# Antibody variants against a bacterial TfoX N-terminal domain-containing protein

The surface covered by this antibody Fv consisted mostly of loops on its target, a bacterial TfoX N-terminal domain-containing protein. It ran from the end of an early helix through an arginine-rich loop, across a neighbouring strand and turn, to the last helix and the proline-rich tail. All structures and effects described here were predicted by computation, and none was tested in the laboratory.

Target sequence: MPYDEQLARRVRPLMALRRGFSEKKMFGGVAYFLDGNLCVGVSKDSLIVRVGLDAYEAALREPHVTTFGPVKRVMRGWVLVCPGGLEQLGSIRSWVERGVEFVETLPPK

Starting design: VH: QVQLQQSGPRLVRPSQTLSLTCAISGDSVTNSKVDWSWIRQSPSRGLEWLGRTYYKIRWKNYYAVSVKSRITVNPDTSRNQFTLQLNSVTPEDTALYYCARLEDRSDYPTEFAYWGQGTLVTVSS VL: QSALTQPASVSGSPGQSITISCTGTSSDPGRMNYVSWYQQHPDKAPKVLLYDATKRASGVSSRFSGSKSGNTASLTISGLQAEDQADYHCSSLAEGNQTVFGGGTKLTVL

Predicted complex (target, then binder):
């Protein structure tokens, strides 16, 4: 099993009723889109969040947050939130809302 | 003040295409903070949302699962209106048809705040 | 699984309060946050009363109020008047960019 399906079941309801929602299985995980822009996803045990360049460095300084992407080609503006950062009540919702806030500034694809 | 005025034929034969028009005054069909929808009402099904179109840099459409193989909703910016086309109609498509403006609050479609006057369309031979 | 269930009819006397329910499935409790309510008199288009479960639309009397609990939203009409005799519909979001209406409730004022 390449990704945590329990985490995905907790994330998906926070996205599914939003205007323009769609989902796509990616190799090893699931991604949730708003009007064709990837907003959040689940990879292994972690939450992918598109926070954008302006919020990126601040997000990386938070506990349990790491870079996303291959070591030599880190995707700036994207973070992984590891399981420790998802344990408190409301943490998953808070991270999803950060991704939504950024993606809402983007044109539909 | 926003007003929606419907027009179109009231009798359509089975297998043909039902076409209705909704003209908008007091707003633009390109208003990115709303969706433009078609809804129908029959005694057997009550109110039934059929589909919507909205503009956000480009046009997007979403259709009810029950009709998505037969429906098209088309905006017309030059005439400030939008249309419903429902293909291959049967007597079960006989209904009172409404256009409506659907408010989009914080990226959630929420309420149908403005409605057209309604058009009763009968599908029969 | 997206259906919204309303009672087929409800009745009350002038001056009473009545409540109309709108129940979704248990699999999406957050959906009730986006319920809207409509009043429809005979031969008229529906008119929005409430949105976001509890917020009154512009110009709507404070006699109309909304609440939600679990997978049920409710419309309450206080101080019932003869003109309140109408059909009442709820609607909400559903997955897949869908909007769903309840089956409608006929309110009779006796």
């Amino acid at each position: 099993m390449p990704y945590d399906e329990q985490l995905a079941r907790r994330v998906r309801p926070l996205m599914a009723l939003r205007r323009g929602f769609s989902e796509k299985k990616m190799f090893g995980g699931v991604a949730y889109f708003l009007d064709g822009n990837l907003c959040v996803g689940v990879s292994k045990d972690s939450l992918i969040v598109r926070v954008g360049l302006d919020a990126y460095e601040a997000a990386l300084r938070e506990p349990h947050v790491t870079t996303f992407g291959p070591v030599k080609r880190v995707m700036r503006g994207w973070v992984l939130v590891c399981p420790g950062g998802l344990e408190q009540l409301g943490s998953i919702r808070s991270w999803v809302e950060r991704g939504v806030e950024f993606v809402e500034t983007l044109p539909p694809k | 003040q926003v007003q929606l005025q419907q027009s179109g034929p009231r009798l359509v034969r089975p297998s043909q295409t039902l076409s209705l028009t909704c003209a908008i005054s007091g707003d633009s069909v390109t208003n990115s903070k709303v969706d433009w929808s078609w809804i129908r009402q029959s005694p057997s099904r009550g109110l039934e949302w059929l589909g919507r179109t909205y503009y956000k840099i480009r046009w997007k459409n979403y259709y009810a699962v029950s009709v998505k193989s037969r429906i098209t909703v088309n905006p017309d910016t030059s005439r400030n209106q939008f249309t419903l086309q429902l293909n291959s109609v049967t007597p079960e498509d006989t209904a009172l048809y409404y256009c409506a403006r659907l408010e989009d609050r914080s990226d959630y479609p929420t309420e149908f705040a403005y409605w057209g006057q309604g058009t009763l369309v009968t599908v029969s031979s | 699984q997206s259906a919204l269930t309303q009672p087929a009819s409800v009745s009350g006397s002038p001056g009473q309060s009545i409540t109309i329910s709108c129940t979704g499935t248990s699999s999406d409790p957050g959906r009730m946050n986006y319920v809207s309510w409509y009043q429809q008199h005979p031969d008229k288009a529906p008119k929005v009363l409430l949105y976001d479960a509890t917020k009154r639309a512009s110009g709507v009397s404070s006699r109309f109020s909304g609440s939600k609990s679990g997978n049920t939203a409710s419309l309450t009409i206080s101080g019932l008047q003869a003109e309140d005799q109408a059909d009442y519909h709820c609607s909400s979001l559903a997955e897949g960019n869908q909007t769903v209406f309840g089956g409608g409730t006929k309110l009779t004022v006796l």

Residues are numbered sequentially along each chain, and those of the antibody are marked heavy or light. Each design was built on, and compared with, the best one so far, called the template. The starting design, which had no reliably modelled position on the target, was the first template.

## Heavy D107N and light N97V

The design combining heavy D107N in CDR-H3 with light N97V in CDR-L3 ranked lower than the template. One change removed a negative charge at nearly constant size, and the other replaced an amide with a branched hydrocarbon. Neither antibody could be placed with confidence, so contacts offered no explanation.

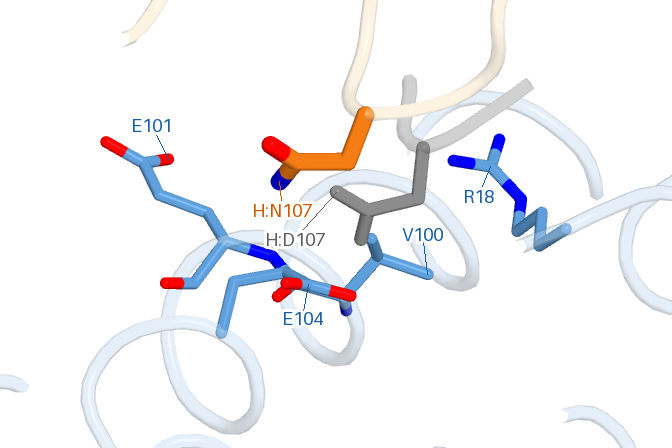
Heavy D107N is overlaid near target Arg18, Val100, Glu101 and Glu104, with the old side chain gray, the new one orange and target residues blue. Each close-up shows one of several predicted models, with close polar atoms joined by dashes; the text goes by what most predictions agree on, which may be fewer bonds.

## Light Y34M

Light Y34M, in CDR-L1, was predicted to impair binding. A flexible thioether replaced an aromatic ring and its hydroxyl, but with the binding geometry still uncertain, the loss could not be traced to a contact. Light Tyr34 stayed.

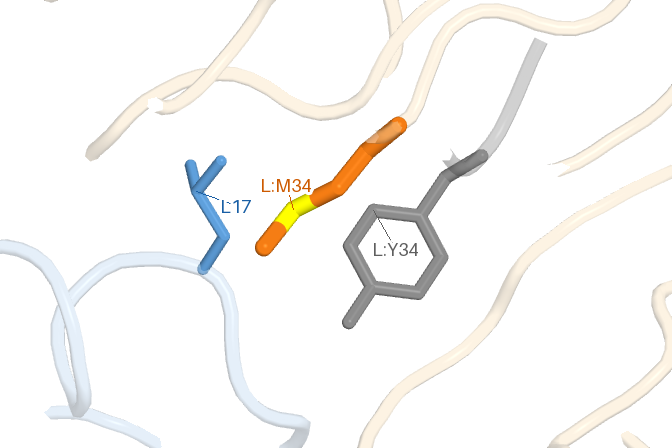
Light Y34M is shown beside target Leu17.

## Heavy D107S

With heavy D107S, the design ranked far higher and became the template. The antibody now took a defined position, in which heavy Ser107 lay against target Arg18, hydrogen-bonded to target Glu104 and shared a backbone-to-backbone hydrogen bond with target Arg19.

Aspartate may have been repelled by that glutamate. Neutral asparagine had not helped, although it came with a second change, so serine's small size and hydroxyl may also have mattered.

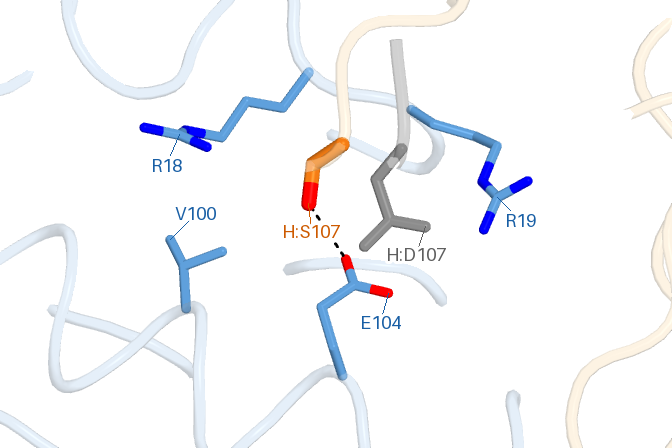
Heavy D107S is shown with target Arg18, Arg19, Val100 and Glu104.

## Heavy V34D and K56Y

Heavy V34D in CDR-H1 and heavy K56Y in CDR-H2 together scored far below the template. Heavy Val34 had only grazed target Arg19, while heavy Lys56, though near that like charge, had formed a salt bridge with target Glu104. The variant had no dependable placement. Losing the bridge was a plausible cause, but the new aspartate could also have disturbed CDR-H1.

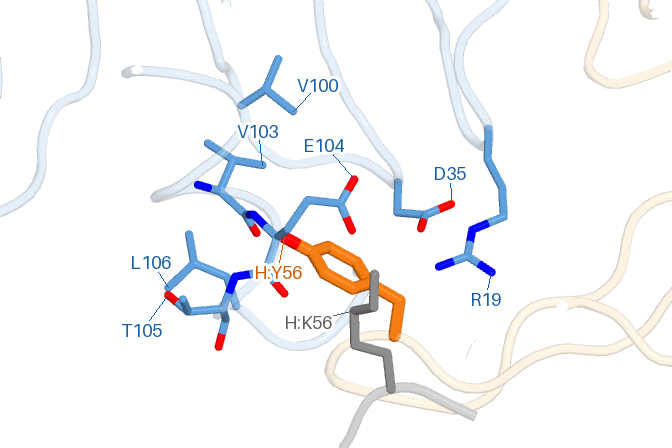
Heavy K56Y is overlaid near target Arg19, Asp35, Glu104 and Leu106.

## Heavy Y54M

The modelled interaction got much weaker with heavy Y54M in CDR-H2. The tyrosine had rested against target Arg19 and hydrogen-bonded to target Asp35, and without it the complex became uncertain. Methionine has neither a flat ring to support an arginine nor a hydroxyl to offer a carboxylate, which probably explained the loss.

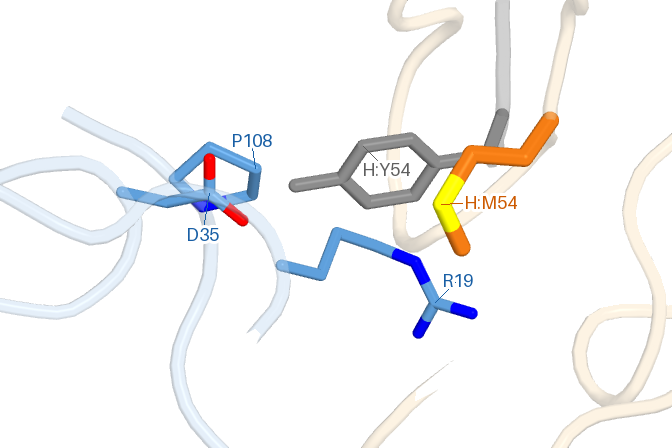
Heavy Y54M is shown among target Arg19, Asp35 and Pro108.

## Heavy I57L

Heavy I57L, in CDR-H2, left the ranking essentially unchanged and was not kept. Isoleucine had touched target Leu106 and Pro107, whereas leucine reached only the proline. Packing between heavy Asp35 and target Arg19 also disappeared. The target's nonpolar tail seemed to accept either branching pattern.

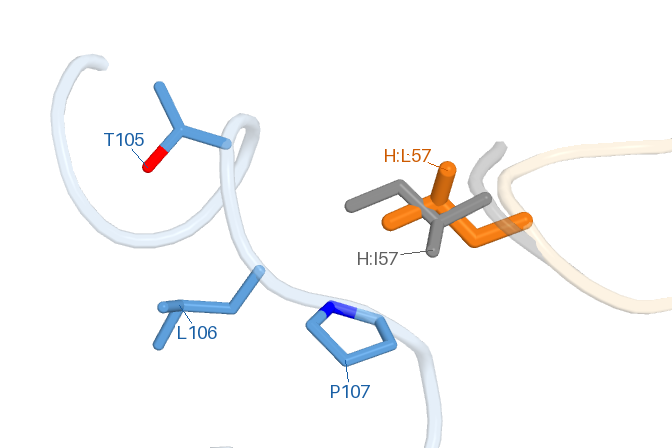
Heavy I57L is shown beside target Thr105, Leu106 and Pro107.

## Heavy Y54I and S107N

Pairing heavy Y54I with heavy S107N gave a design that ranked far lower. No trustworthy arrangement replaced the tyrosine's contacts with target Arg19 and Asp35, or the serine's with target Arg18, Arg19 and Glu104. The result fitted a preference for tyrosine at the first position and a small side chain at the second, though their shares could not be separated.

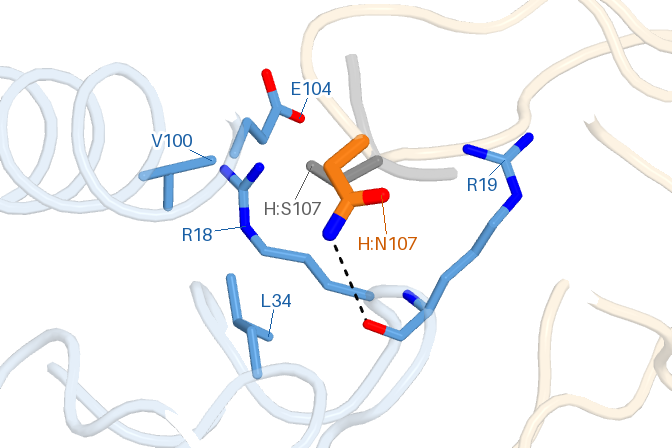
Heavy S107N is shown with target Arg18, Arg19, Leu34, Val100 and Glu104.

## Light L93Y and A94F

Light L93Y and A94F, neighbours in CDR-L3, were predicted to impair binding severely. Light Leu93 had packed against target Leu17, which light Ala94 just brushed. With both aromatic rings present, the antibody lost its defined position. The added bulk may have crowded the target loop or reshaped CDR-L3.

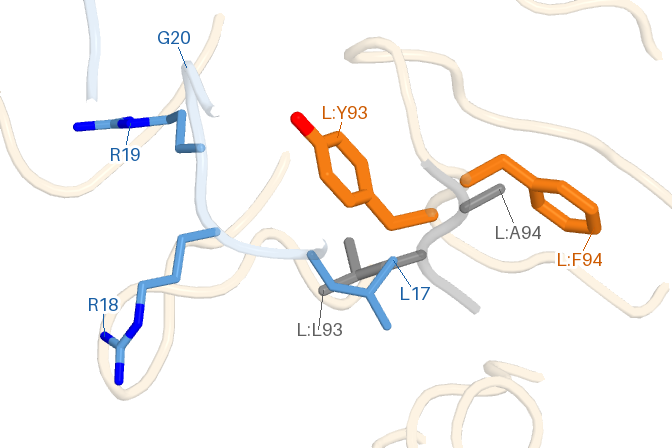
Light L93Y and A94F are shown along target Leu17, Arg18, Arg19 and Gly20.

## Heavy P109N and light L93D

The design carrying heavy P109N in CDR-H3 and light L93D scored below the template. Heavy Asn109 met target Arg19 as proline had, but light Asp93 scarcely reached target Leu17. Packing was also lost between light Tyr34 and target Leu17, heavy Ser107 and target Arg18, and heavy Asp35 and target Arg19. A carboxylate probably suited the leucine poorly, and removing proline may have loosened CDR-H3.

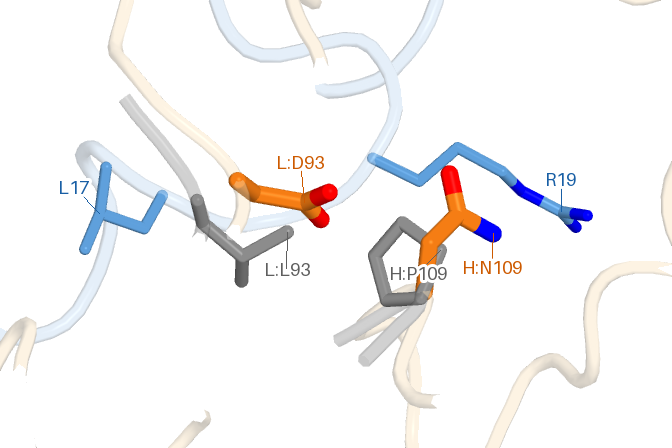
Heavy P109N and light L93D are shown with target Leu17 and Arg19.

## Heavy R52K

Heavy R52K, in CDR-H2, weakened the modelled interaction. Arginine had made marginal contact with target Arg19, and lysine found no lasting partner. Heavy Ser32 gained a backbone hydrogen bond to target Arg19 and heavy Ser107 settled against target Glu104. However, heavy Arg58 and Lys60 both left target Pro108, and heavy Asp35 stopped packing against target Arg19. The cost therefore appeared to be indirect.

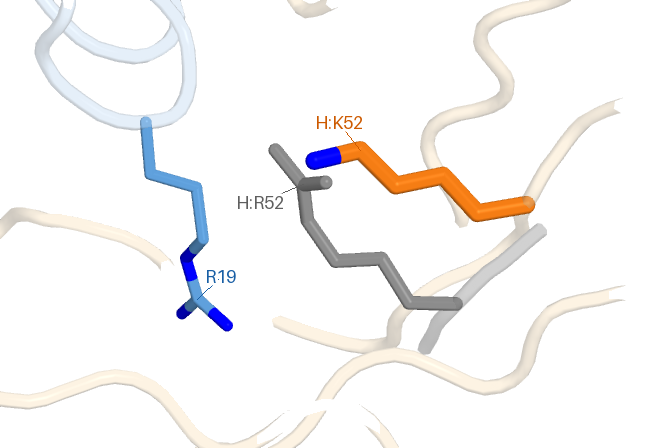
Heavy R52K is shown near target Arg19.

## Heavy Y108Q

After heavy Y108Q in CDR-H3, the design ranked lower. Tyrosine had lain across target Leu17 and Arg18, hydrogen-bonding to that arginine and to the backbone of target Leu14. Glutamine kept only the packing against the arginine, presumably lacking the ring's breadth and reach. Heavy Asp35 and Arg58 also lost their packing against target Arg19 and Pro108, respectively.

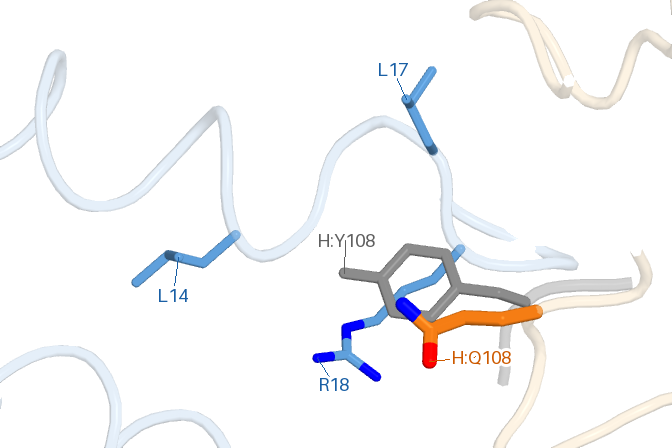
Heavy Y108Q is shown with target Leu14, Leu17 and Arg18.

## Heavy D104V and light G30E

Heavy D104V in CDR-H3 and light G30E in CDR-L1 were together predicted to improve binding, and both entered the template. Valine stayed against target Arg19 but gave up aspartate's salt bridge to it. Where glycine had made no consistent contact, light Glu30 touched target Pro13 and formed a salt bridge with target Arg93.

Heavy Ser107 also gained packing against target Glu104, while heavy Asp35 lost its packing against target Arg19. The wider light-chain footprint may have outweighed the lost bridge, but neither change was tried alone.

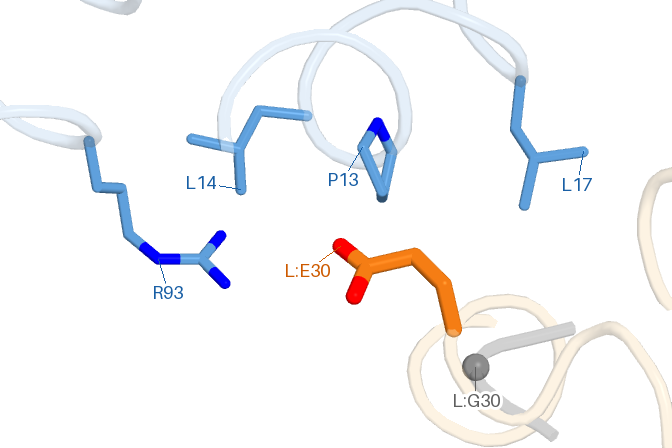
Light G30E is shown with target Pro13, Leu14, Leu17 and Arg93.

## Heavy R52N

Heavy R52N scored above the template and was carried forward. Arginine's glancing contact with target Arg19 went away, and asparagine made no persistent contact of its own, so no new bond accounted for the gain. Removing a positive charge near the target arginine may have eased repulsion. Lysine, which kept the charge, had not helped, although charge alone did not explain why it fell below arginine.

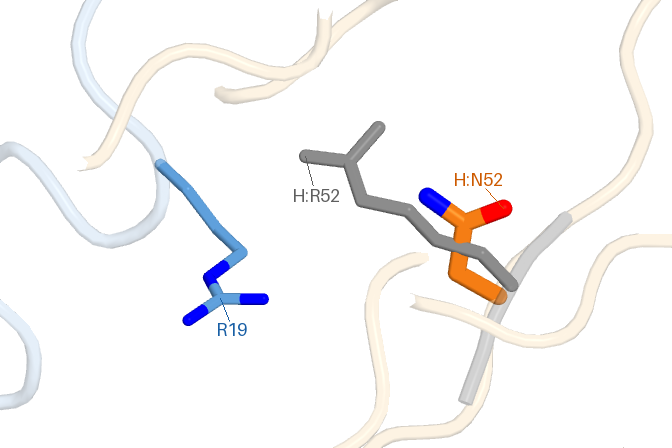
Heavy R52N is shown near target Arg19.

## Light P29V

Light P29V, in CDR-L1, ranked about level with the template, which kept its proline. Neither residue engaged the target steadily, and the loop apparently did not depend on proline's rigidity here.

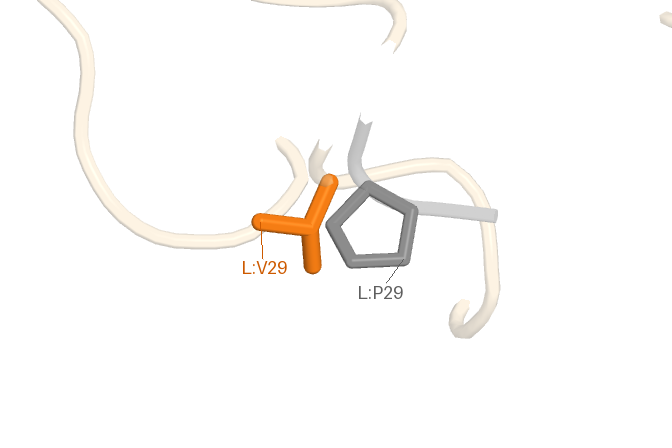
Light P29V is shown with no target residue close enough to draw.

## Light L93P

Predicted binding hardly moved with light L93P, and the change was not adopted. Proline sat against target Leu17 as leucine had. Light Tyr34 lost its contact with that residue, while heavy Lys56 was no longer near the like charge of target Arg19, and these effects may have offset each other. Unlike tyrosine or aspartate, proline kept this position compact and nonpolar.

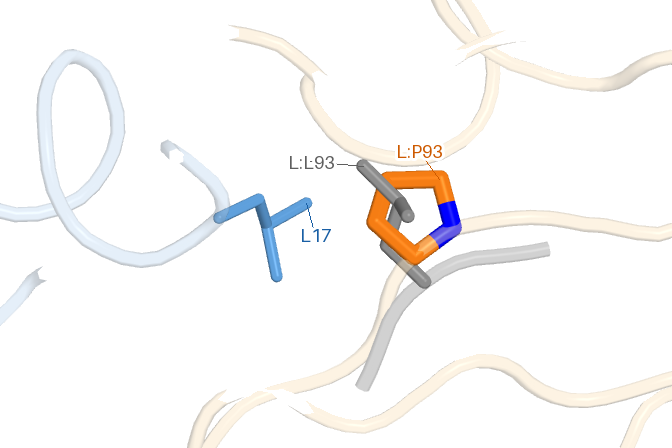
Light L93P is shown beside target Leu17.

## The design with heavy R52N, D104V and D107S and light G30E

The best design overall carried these four changes. It ranked far higher than the start, and its interface was modelled with confidence.

Final design: VH: QVQLQQSGPRLVRPSQTLSLTCAISGDSVTNSKVDWSWIRQSPSRGLEWLGNTYYKIRWKNYYAVSVKSRITVNPDTSRNQFTLQLNSVTPEDTALYYCARLEVRSSYPTEFAYWGQGTLVTVSS VL: QSALTQPASVSGSPGQSITISCTGTSSDPERMNYVSWYQQHPDKAPKVLLYDATKRASGVSSRFSGSKSGNTASLTISGLQAEDQADYHCSSLAEGNQTVFGGGTKLTVL

In this model heavy Asp35 both packed against target Arg19 and formed a salt bridge with it. Light Glu30 still touched target Pro13, but its bridge to target Arg93 was absent, making that bridge a doubtful explanation for the earlier gain.

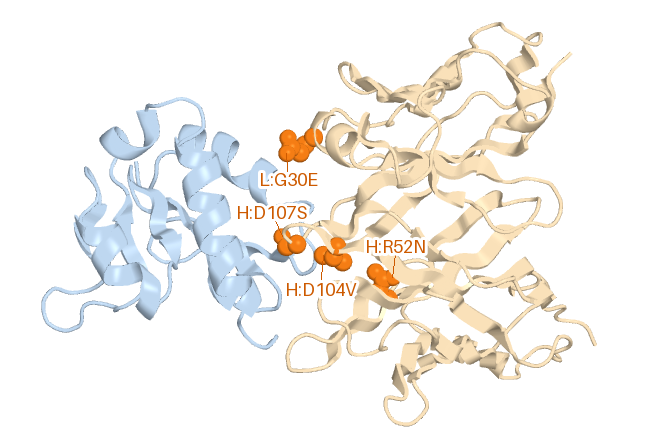
The whole final complex is shown with the target pale blue, the antibody pale orange and side chains that differ from the start as orange spheres.

## What the predictions favored on this target

The predictions favored a binder that enclosed target Leu17, Arg18 and Arg19. The clearest preferences were a small hydroxyl-bearing residue at heavy 107 and tyrosines at heavy 54 and 108, each combining packing with hydrogen bonds. Near target Arg19, neutral asparagine was preferred to either basic residue tried at heavy 52. Valine at heavy 104 and glutamate at light 30 were supported only as a pair.

Around that core, the favored design used heavy Lys56 to bridge target Asp35 and Glu104, an aliphatic residue at heavy 57 to meet the tail, and a compact nonpolar one at light 93 against target Leu17. The predictions argued against aspartate at heavy 107 and against the nonaromatic replacements tried for either tyrosine. With less certainty, because the changes came in pairs, they also disfavored asparagine at heavy 107, loss of the heavy 56 charge, and aromatic bulk or an acid where CDR-L3 met target Leu17.